# Mutational study of a minibinder against tRNA-specific adenosine deaminase

The target is a bacterial tRNA-specific adenosine deaminase.

Target sequence: MAKWPVSPPMQRALELARAAAAVGEVPVGAVVTRGGAVVGEGHNLTRSTSDPTAHAEIVAIRRAAEALGDERLTGCDLHVTLEPCAMCAGAIAHARIARLYYGAPDPKGGAVDHGARVFAHPQCLHVPQVYPGMGEGEAAQLLRGFFAERR

Starting binder sequence: QDEEEEERLFQEFQRLAEEFEALNGADAEVYYERFVDIFRRLMARGPSPRVYRVFYRFRRAYDRVVAALEEAAAQ

Backbone model:
Amino acid sequence: MAKWPVSPPMQRALELARAAAAVGEVPVGAVVTRGGAVVGEGHNLTRSTSDPTAHAEIVAIRRAAEALGDERLTGCDLHVTLEPCAMCAGAIAHARIARLYYGAPDPKGGAVDHGARVFAHPQCLHVPQVYPGMGEGEAAQLLRGFFAERR
Amino acid sequence: QDEEEEERLFQEFQRLAEEFEALNGADAEVYYERFVDIFRRLMARGPSPRVYRVFYRFRRAYDRVVAALEEAAAQ
């Protein structure tokens, strides 16, 4: 199996995912960059904040929008350790994210390359370029370890 | 100077990906080592969409070659 290097923003997203696991959250991390600079980041906070919508992508997008003072994140890249669900794919489109990099595929809950395939829907007016697989092995290992402990 | 070096690295990076696709798998390990080395150097300068696009292009081609070689060895 080829060993592919992990980009710096995905490495940061993986660090955030590990931090989420340490506090009992699903280990998903996300980073928003513009021009190479981190402008927002976060990890899953649904349990910690009693907010079922506080997925890593949503947290990172909100923080980036606040930091930039703009509801539109045009030209931004989103790096997330797990394939986004339908809610997050919709949020990514609304934010006008230019490029999505995700790590591990999620055949059961993901909605980018599986399930609903939100970006393929004609009602999705802003579609990012999608790049899967960055840091996939490490991301998948974190998720498997987290859920194995909770069986 | 810094911009010139980055552009030179990127052009070599792109050239390696193009050459590898044209070679249909010859010298795969040599291309992999060189490609990954340049990728790391480019990433040290910060994230770049064009670098990522070339990375995914090469990775896709390389993984296809490795899969084909493993299939042939299993027969």

All structures and outcomes below are model predictions, untested by experiment.

## 1. Val36→Glu and Pro49→Gln

The binder's Val36, in helix 2, packs against target Pro5, and its Pro49, in helix 3, against target Arg99. By the model, the double mutant is less likely to bind than the starting design. It has no reliable pose; a carboxylate may suit the nonpolar Pro5 poorly, though either mutation could be responsible.

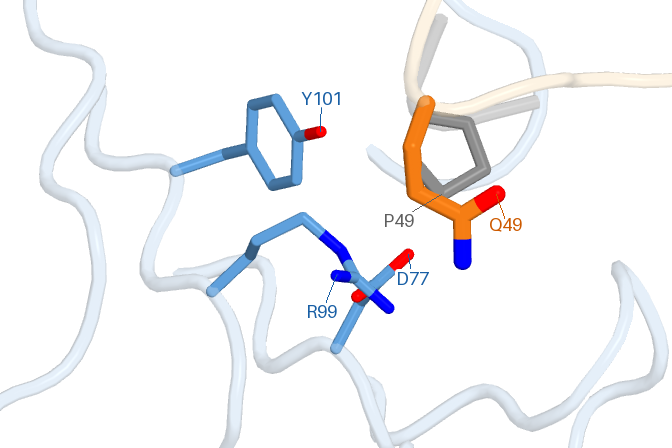
Pro49→Gln near target Asp77, Arg99 and Tyr101, with the old side chain gray, the new orange and target residues blue. In every panel, a dashed line is a polar contact in that particular model; the description keeps to bonds found in a majority of the models.

## 2. Tyr52→Asn

Tyr52, in helix 3, rests on target Ser7, Tyr101 and Met134. Predicted binding is about as likely with asparagine. A hydrogen bond to target Tyr101 may compensate for the lost ring packing, but the starting design remains the current lead.

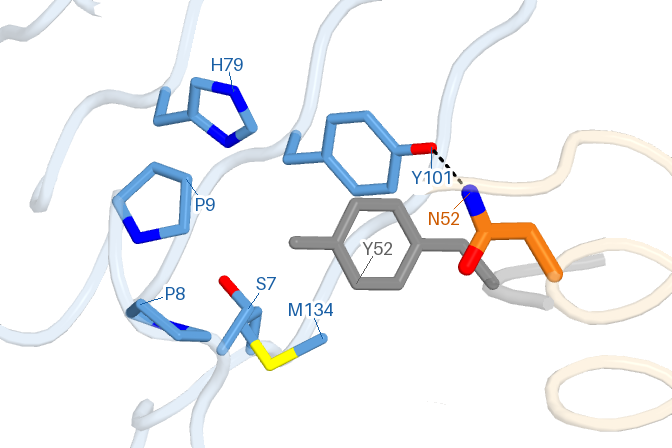
Tyr52→Asn near target Ser7, Tyr101 and Met134.

## 3. Tyr52→Lys

Lysine now replaces the same ring beside target Tyr101 and Met134. The model finds this design far less likely to bind and cannot place it confidently. Since neutral asparagine is tolerated, a charge in these largely nonpolar surroundings is a plausible cause.

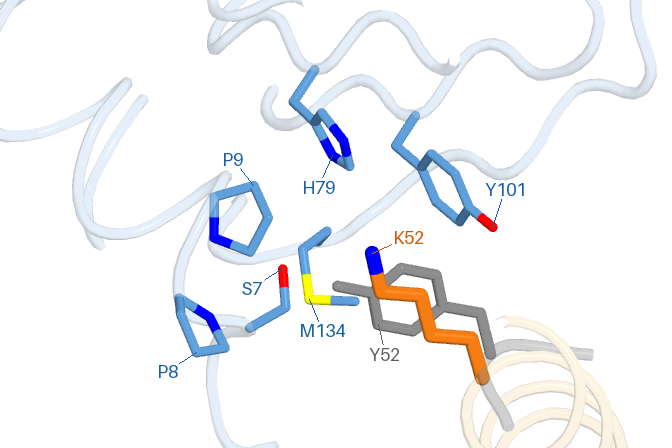
Tyr52→Lys near target Ser7, Tyr101 and Met134.

## 4. Arg40→Trp and Tyr52→Trp

Arg40, in helix 2, only grazes target Pro5, while Tyr52 covers target Ser7, Tyr101 and Met134. With both as tryptophan, binding is predicted to be less likely. No dependable pose emerges, so crowding by either large ring is only a conjecture.

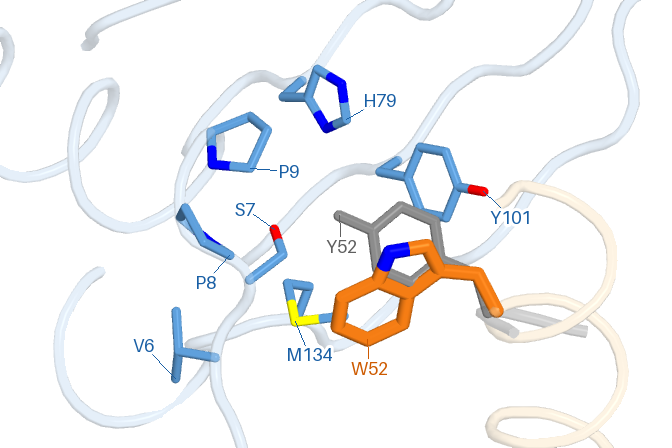
Tyr52→Trp near target Ser7, Tyr101 and Met134.

## 5. Tyr52→His and Tyr62→Arg

These mutations remove the tyrosine beside target Tyr101 and another, further along helix 3, that lies on target Ala2 and Trp4. The modelled chance of binding falls sharply, and the pose is uncertain. Less nonpolar cover at either site could explain this.

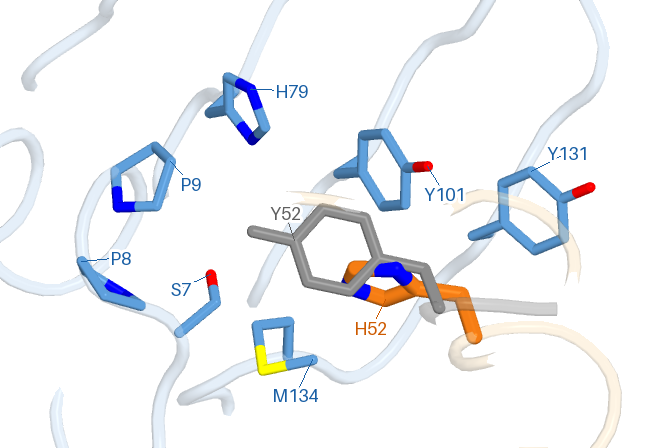
Tyr52→His near target Ser7, Tyr101 and Met134.

## 6. Pro47→Asn and Asp63→Leu

Pro47, in the loop between helices 2 and 3, touches target Gly36; Asp63, in helix 3, hydrogen-bonds to target Trp4. This design is less likely to bind, by the model. Its placement is unresolved, but a leucine side chain cannot accept that hydrogen bond.

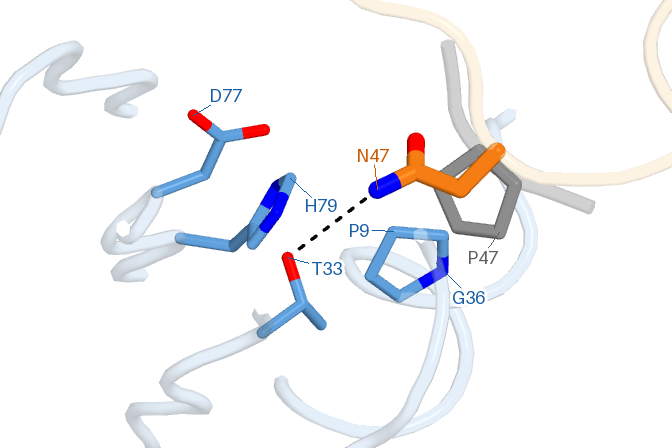
Pro47→Asn near target Pro9, Gly36 and Asp77.

## 7. Val36→Tyr and Arg59→Thr

Val36 contacts target Pro5. Arg59, in helix 3, lies on target Trp4, hydrogen-bonds to the target's Gly133 backbone and forms a salt bridge with its Glu136. Binding becomes far less likely in the model. With no trustworthy pose, added bulk at 36 and lost reach at 59 are both possible causes.

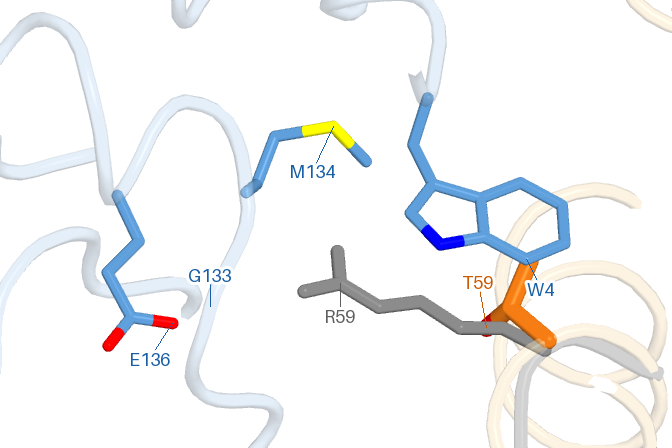
Arg59→Thr, laid onto the earlier design's pose, near target Trp4, Gly133 and Glu136.

## 8. Pro47→Leu and Asp63→Glu

The contacts at stake are again Pro47 with target Gly36 and Asp63 with target Trp4. The model rates this design more likely to bind, and it becomes the current lead. Leu47 packs on target Tyr101, while the longer Glu63 retains the hydrogen bond to target Trp4. Either could supply the gain.

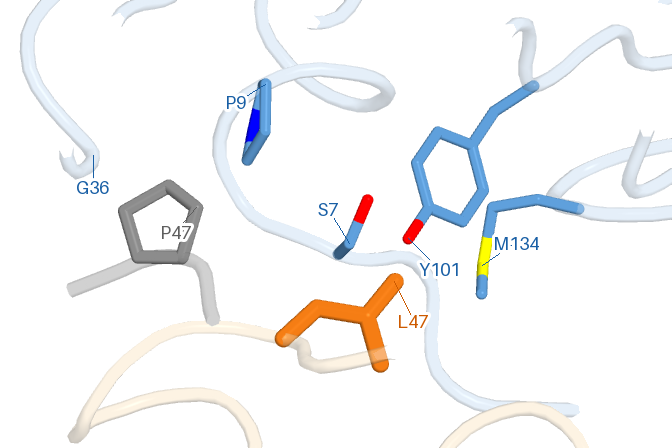
Pro47→Leu near target Ser7, Gly36 and Tyr101.

## 9. Met43→Asp and Phe58→Tyr

Met43, in helix 2, lies along target Pro5, Val6 and Ser7, and Phe58, in helix 3, meets target Trp4. The pair is predicted to be much less likely to bind than the current lead and yields no convincing pose. Burying either a carboxylate or a hydroxyl may be costly.

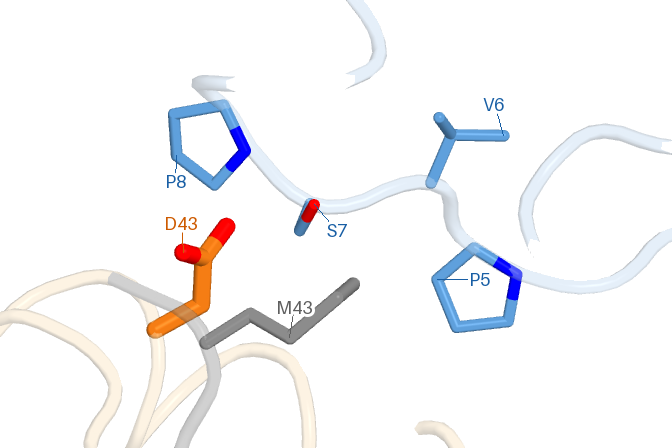
Met43→Asp near target Pro5, Val6, Ser7 and Pro8.

## 10. Pro49→Met and Arg59→Ile

Pro49 packs on target Arg99 and Tyr131, while Arg59 engages target Trp4, Gly133 and Glu136. By the model, binding is less likely. Met49 keeps proline's partners, whereas Ile59 retains only target Trp4. The lost polar contacts may matter, although neither mutation is tested alone.

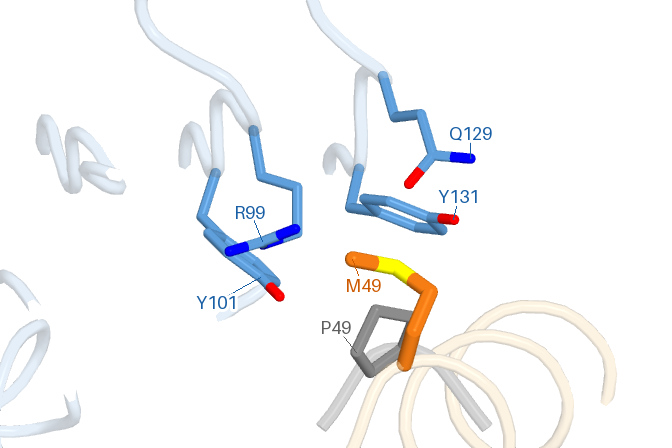
Pro49→Met near target Arg99, Tyr101 and Tyr131.

## 11. Leu47→Asn

Leu47 sits against target Tyr101. Its replacement leaves the predicted likelihood of binding essentially unchanged, and the current lead keeps leucine. Asn47 instead touches target Pro9 and Gly36. This tolerance suggests that position 63 matters more than 47 in designs 6 and 8.

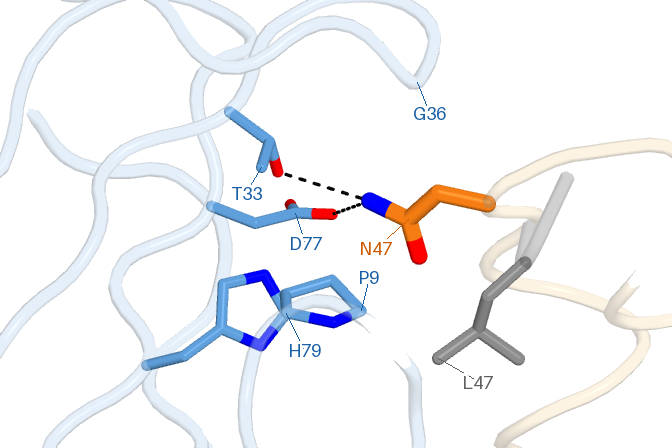
Leu47→Asn, with the old binder laid onto the new pose, near target Pro9 and Gly36.

## 12. Met43→Thr

Threonine replaces the methionine lying along target Pro5, Val6 and Ser7. This design is far more likely to bind, by the model, and becomes the current lead. Thr43 merely brushes target Pro8, but binder Phe39 gains contact with target Met134, Phe55 with target Pro5, and Tyr56 hydrogen-bonds to the target's Gly133 backbone. A small, neutral residue may let the neighboring rings settle against the target.

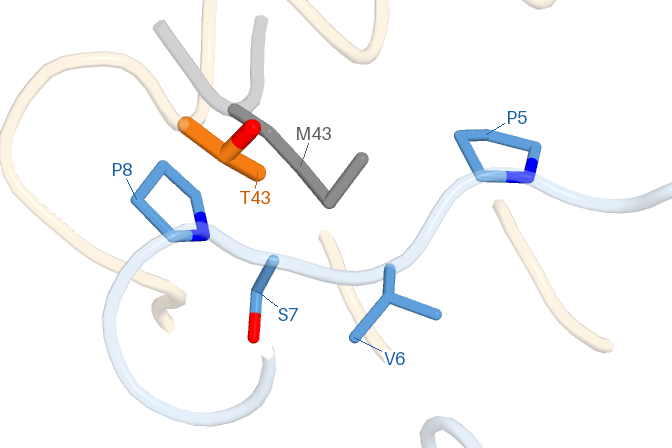
Met43→Thr near target Pro5, Val6, Ser7 and Pro8.

## 13. Phe55→Met and Tyr56→His

In helix 3, Phe55 spans target Trp4, Pro5 and Met134, and Tyr56 hydrogen-bonds to the target backbone at Gly133 and Met134. The model makes binding far less likely. Met55 keeps only target Met134, and His56 scarcely reaches target Pro132 and Gly133, suggesting too little packing remains.

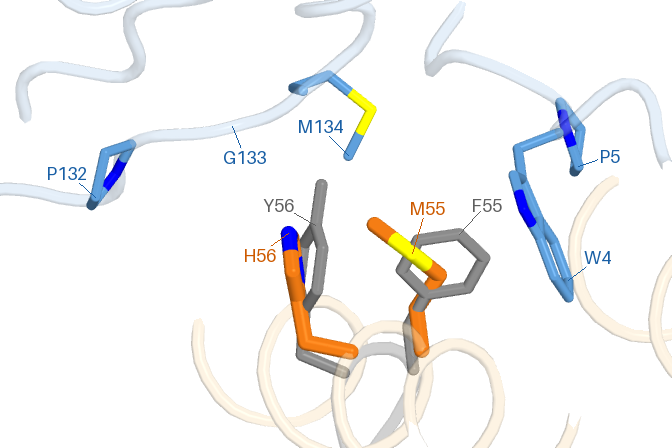
Phe55→Met and Tyr56→His near target Trp4, Pro5, Gly133 and Met134.

## 14. Arg40→Tyr and Thr43→Arg

Arg40 and Thr43 make only glancing contact with target Pro5 and Pro8, respectively. The mutant is predicted to be less likely to bind. Tyr40 packs on target Pro5 and Arg43 hydrogen-bonds to the target's Val6 backbone, but the binder shifts, parting Phe39 from target Met134 and Leu47 from target Tyr101. The new contacts seem to come at the expense of better ones.

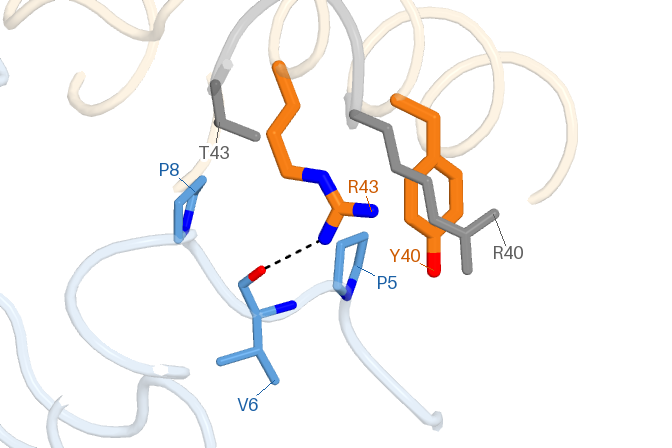
Arg40→Tyr and Thr43→Arg near target Pro5, Val6 and Pro8.

## 15. Arg45→Met

Arg45, in the loop, lies at the edge of the interface near target Gly36. The model finds binding about equally likely, so arginine stays. Met45 is just as peripheral, which probably explains the indifference.

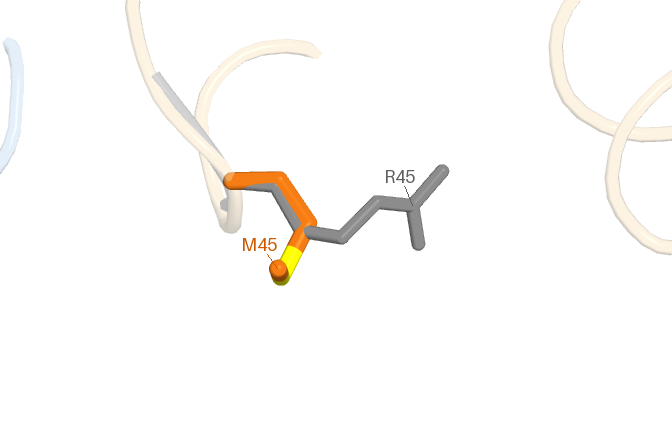
Arg45→Met, with no target residue close enough to be drawn.

## 16. Leu47→Arg and Tyr52→Phe

Leu47 now packs on target Ser7 and Tyr101. Tyr52 contacts target Tyr101, Tyr131 and Pro132, hydrogen-bonding to the last one's backbone. Together the mutations make predicted binding much less likely. Arg47 moves to target Pro9, and Phe52, lacking the hydroxyl, loses that bond and lies on target Ser7, Tyr101 and Met134. Binder Arg59 regains its salt bridge with target Glu136, apparently without compensating.

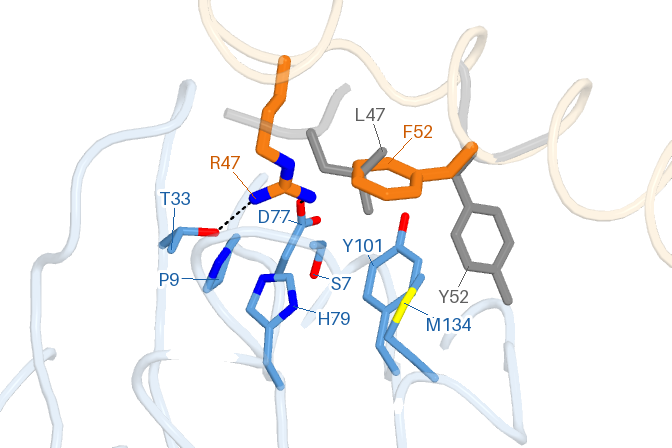
Leu47→Arg and Tyr52→Phe, with the old binder laid onto the new pose, near target Pro9, Tyr101 and Met134.

## 17. Tyr56→Phe and Val66→Glu

Tyr56 hydrogen-bonds to the target backbone at Gly133 and Met134, while Val66, later in helix 3, has no steady partner. By the model, this design is more likely to bind, and it becomes the current lead. Phe56 packs on those same target residues, and Glu66 hydrogen-bonds to the target's Ala2 backbone. The hydroxyl appears dispensable here, but the credit cannot be divided.

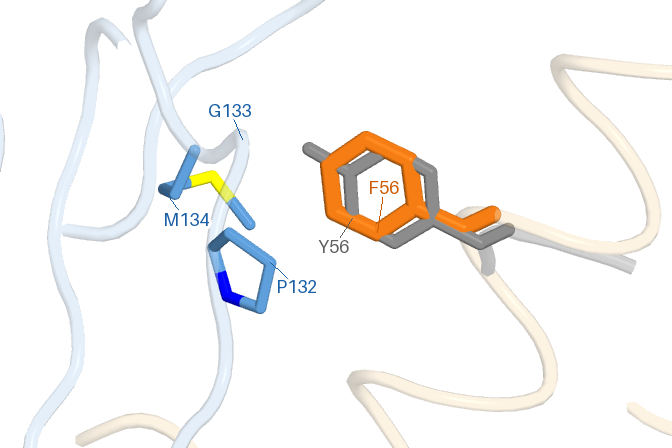
Tyr56→Phe near target Pro132, Gly133 and Met134.

## 18. Tyr32→Phe and Tyr62→Phe

Tyr32, in helix 2, and Tyr62 both contact target Ala2 and Trp4; Tyr32 also hydrogen-bonds to the target's Lys3 backbone. The modelled chance of binding hardly moves, and the tyrosines are kept. Both phenylalanines retain only target Trp4, suggesting that ring packing matters more than the hydroxyls.

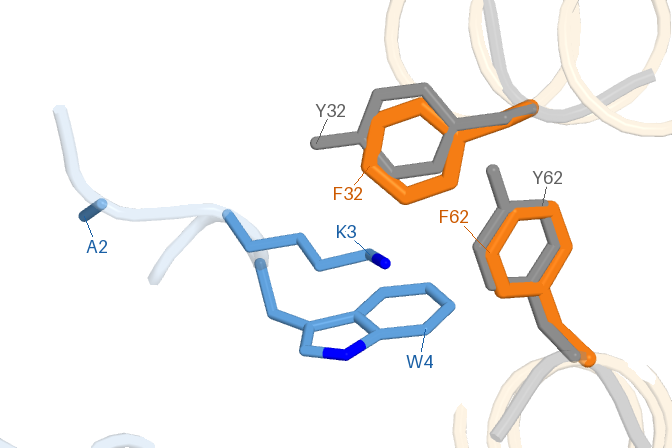
Tyr32→Phe and Tyr62→Phe near target Ala2, Lys3 and Trp4.

## What the target favors

Design 17 is the best overall, carrying Met43→Thr, Pro47→Leu, Tyr56→Phe, Asp63→Glu and Val66→Glu. It has a confidently modelled interface and is predicted to be far more likely to bind than the starting design.

Final binder sequence: QDEEEEERLFQEFQRLAEEFEALNGADAEVYYERFVDIFRRLTARGLSPRVYRVFFRFRRAYERVEAALEEAAAQ

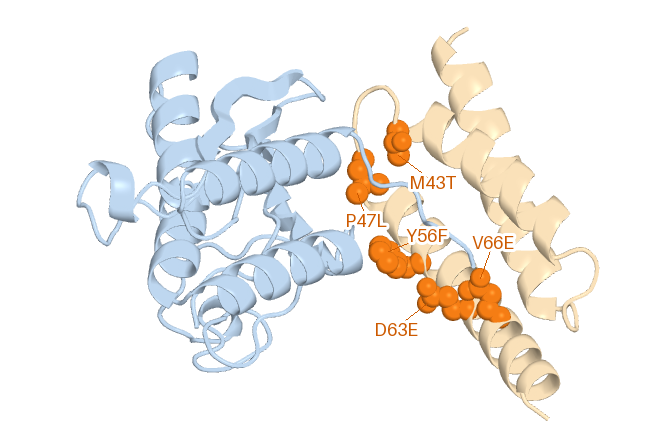
The final complex, with the target pale blue, the binder pale orange and the changed side chains as orange spheres.

The predictions favor enclosing target Trp4 with aromatic rings at binder positions 32, 55, 58 and 62, alongside Arg59 and a hydrogen-bonding glutamate at 63. Binder Val36, Phe39 and Phe55 cover target Pro5, and Glu66 reaches the target's Ala2 backbone. The target surface formed by Tyr101 and Tyr131 to Met134 takes mainly nonpolar packing from binder Leu47, Pro49, Tyr52 and Phe56.

The clearest single gain comes from a small, neutral threonine at 43, and the clearest single loss from lysine at 52. Paired mutations suggest, less certainly, avoiding charge at 36, 43 and 47, added bulk at 40, replacement of Arg59 or Phe55, and a nonpolar residue at 63.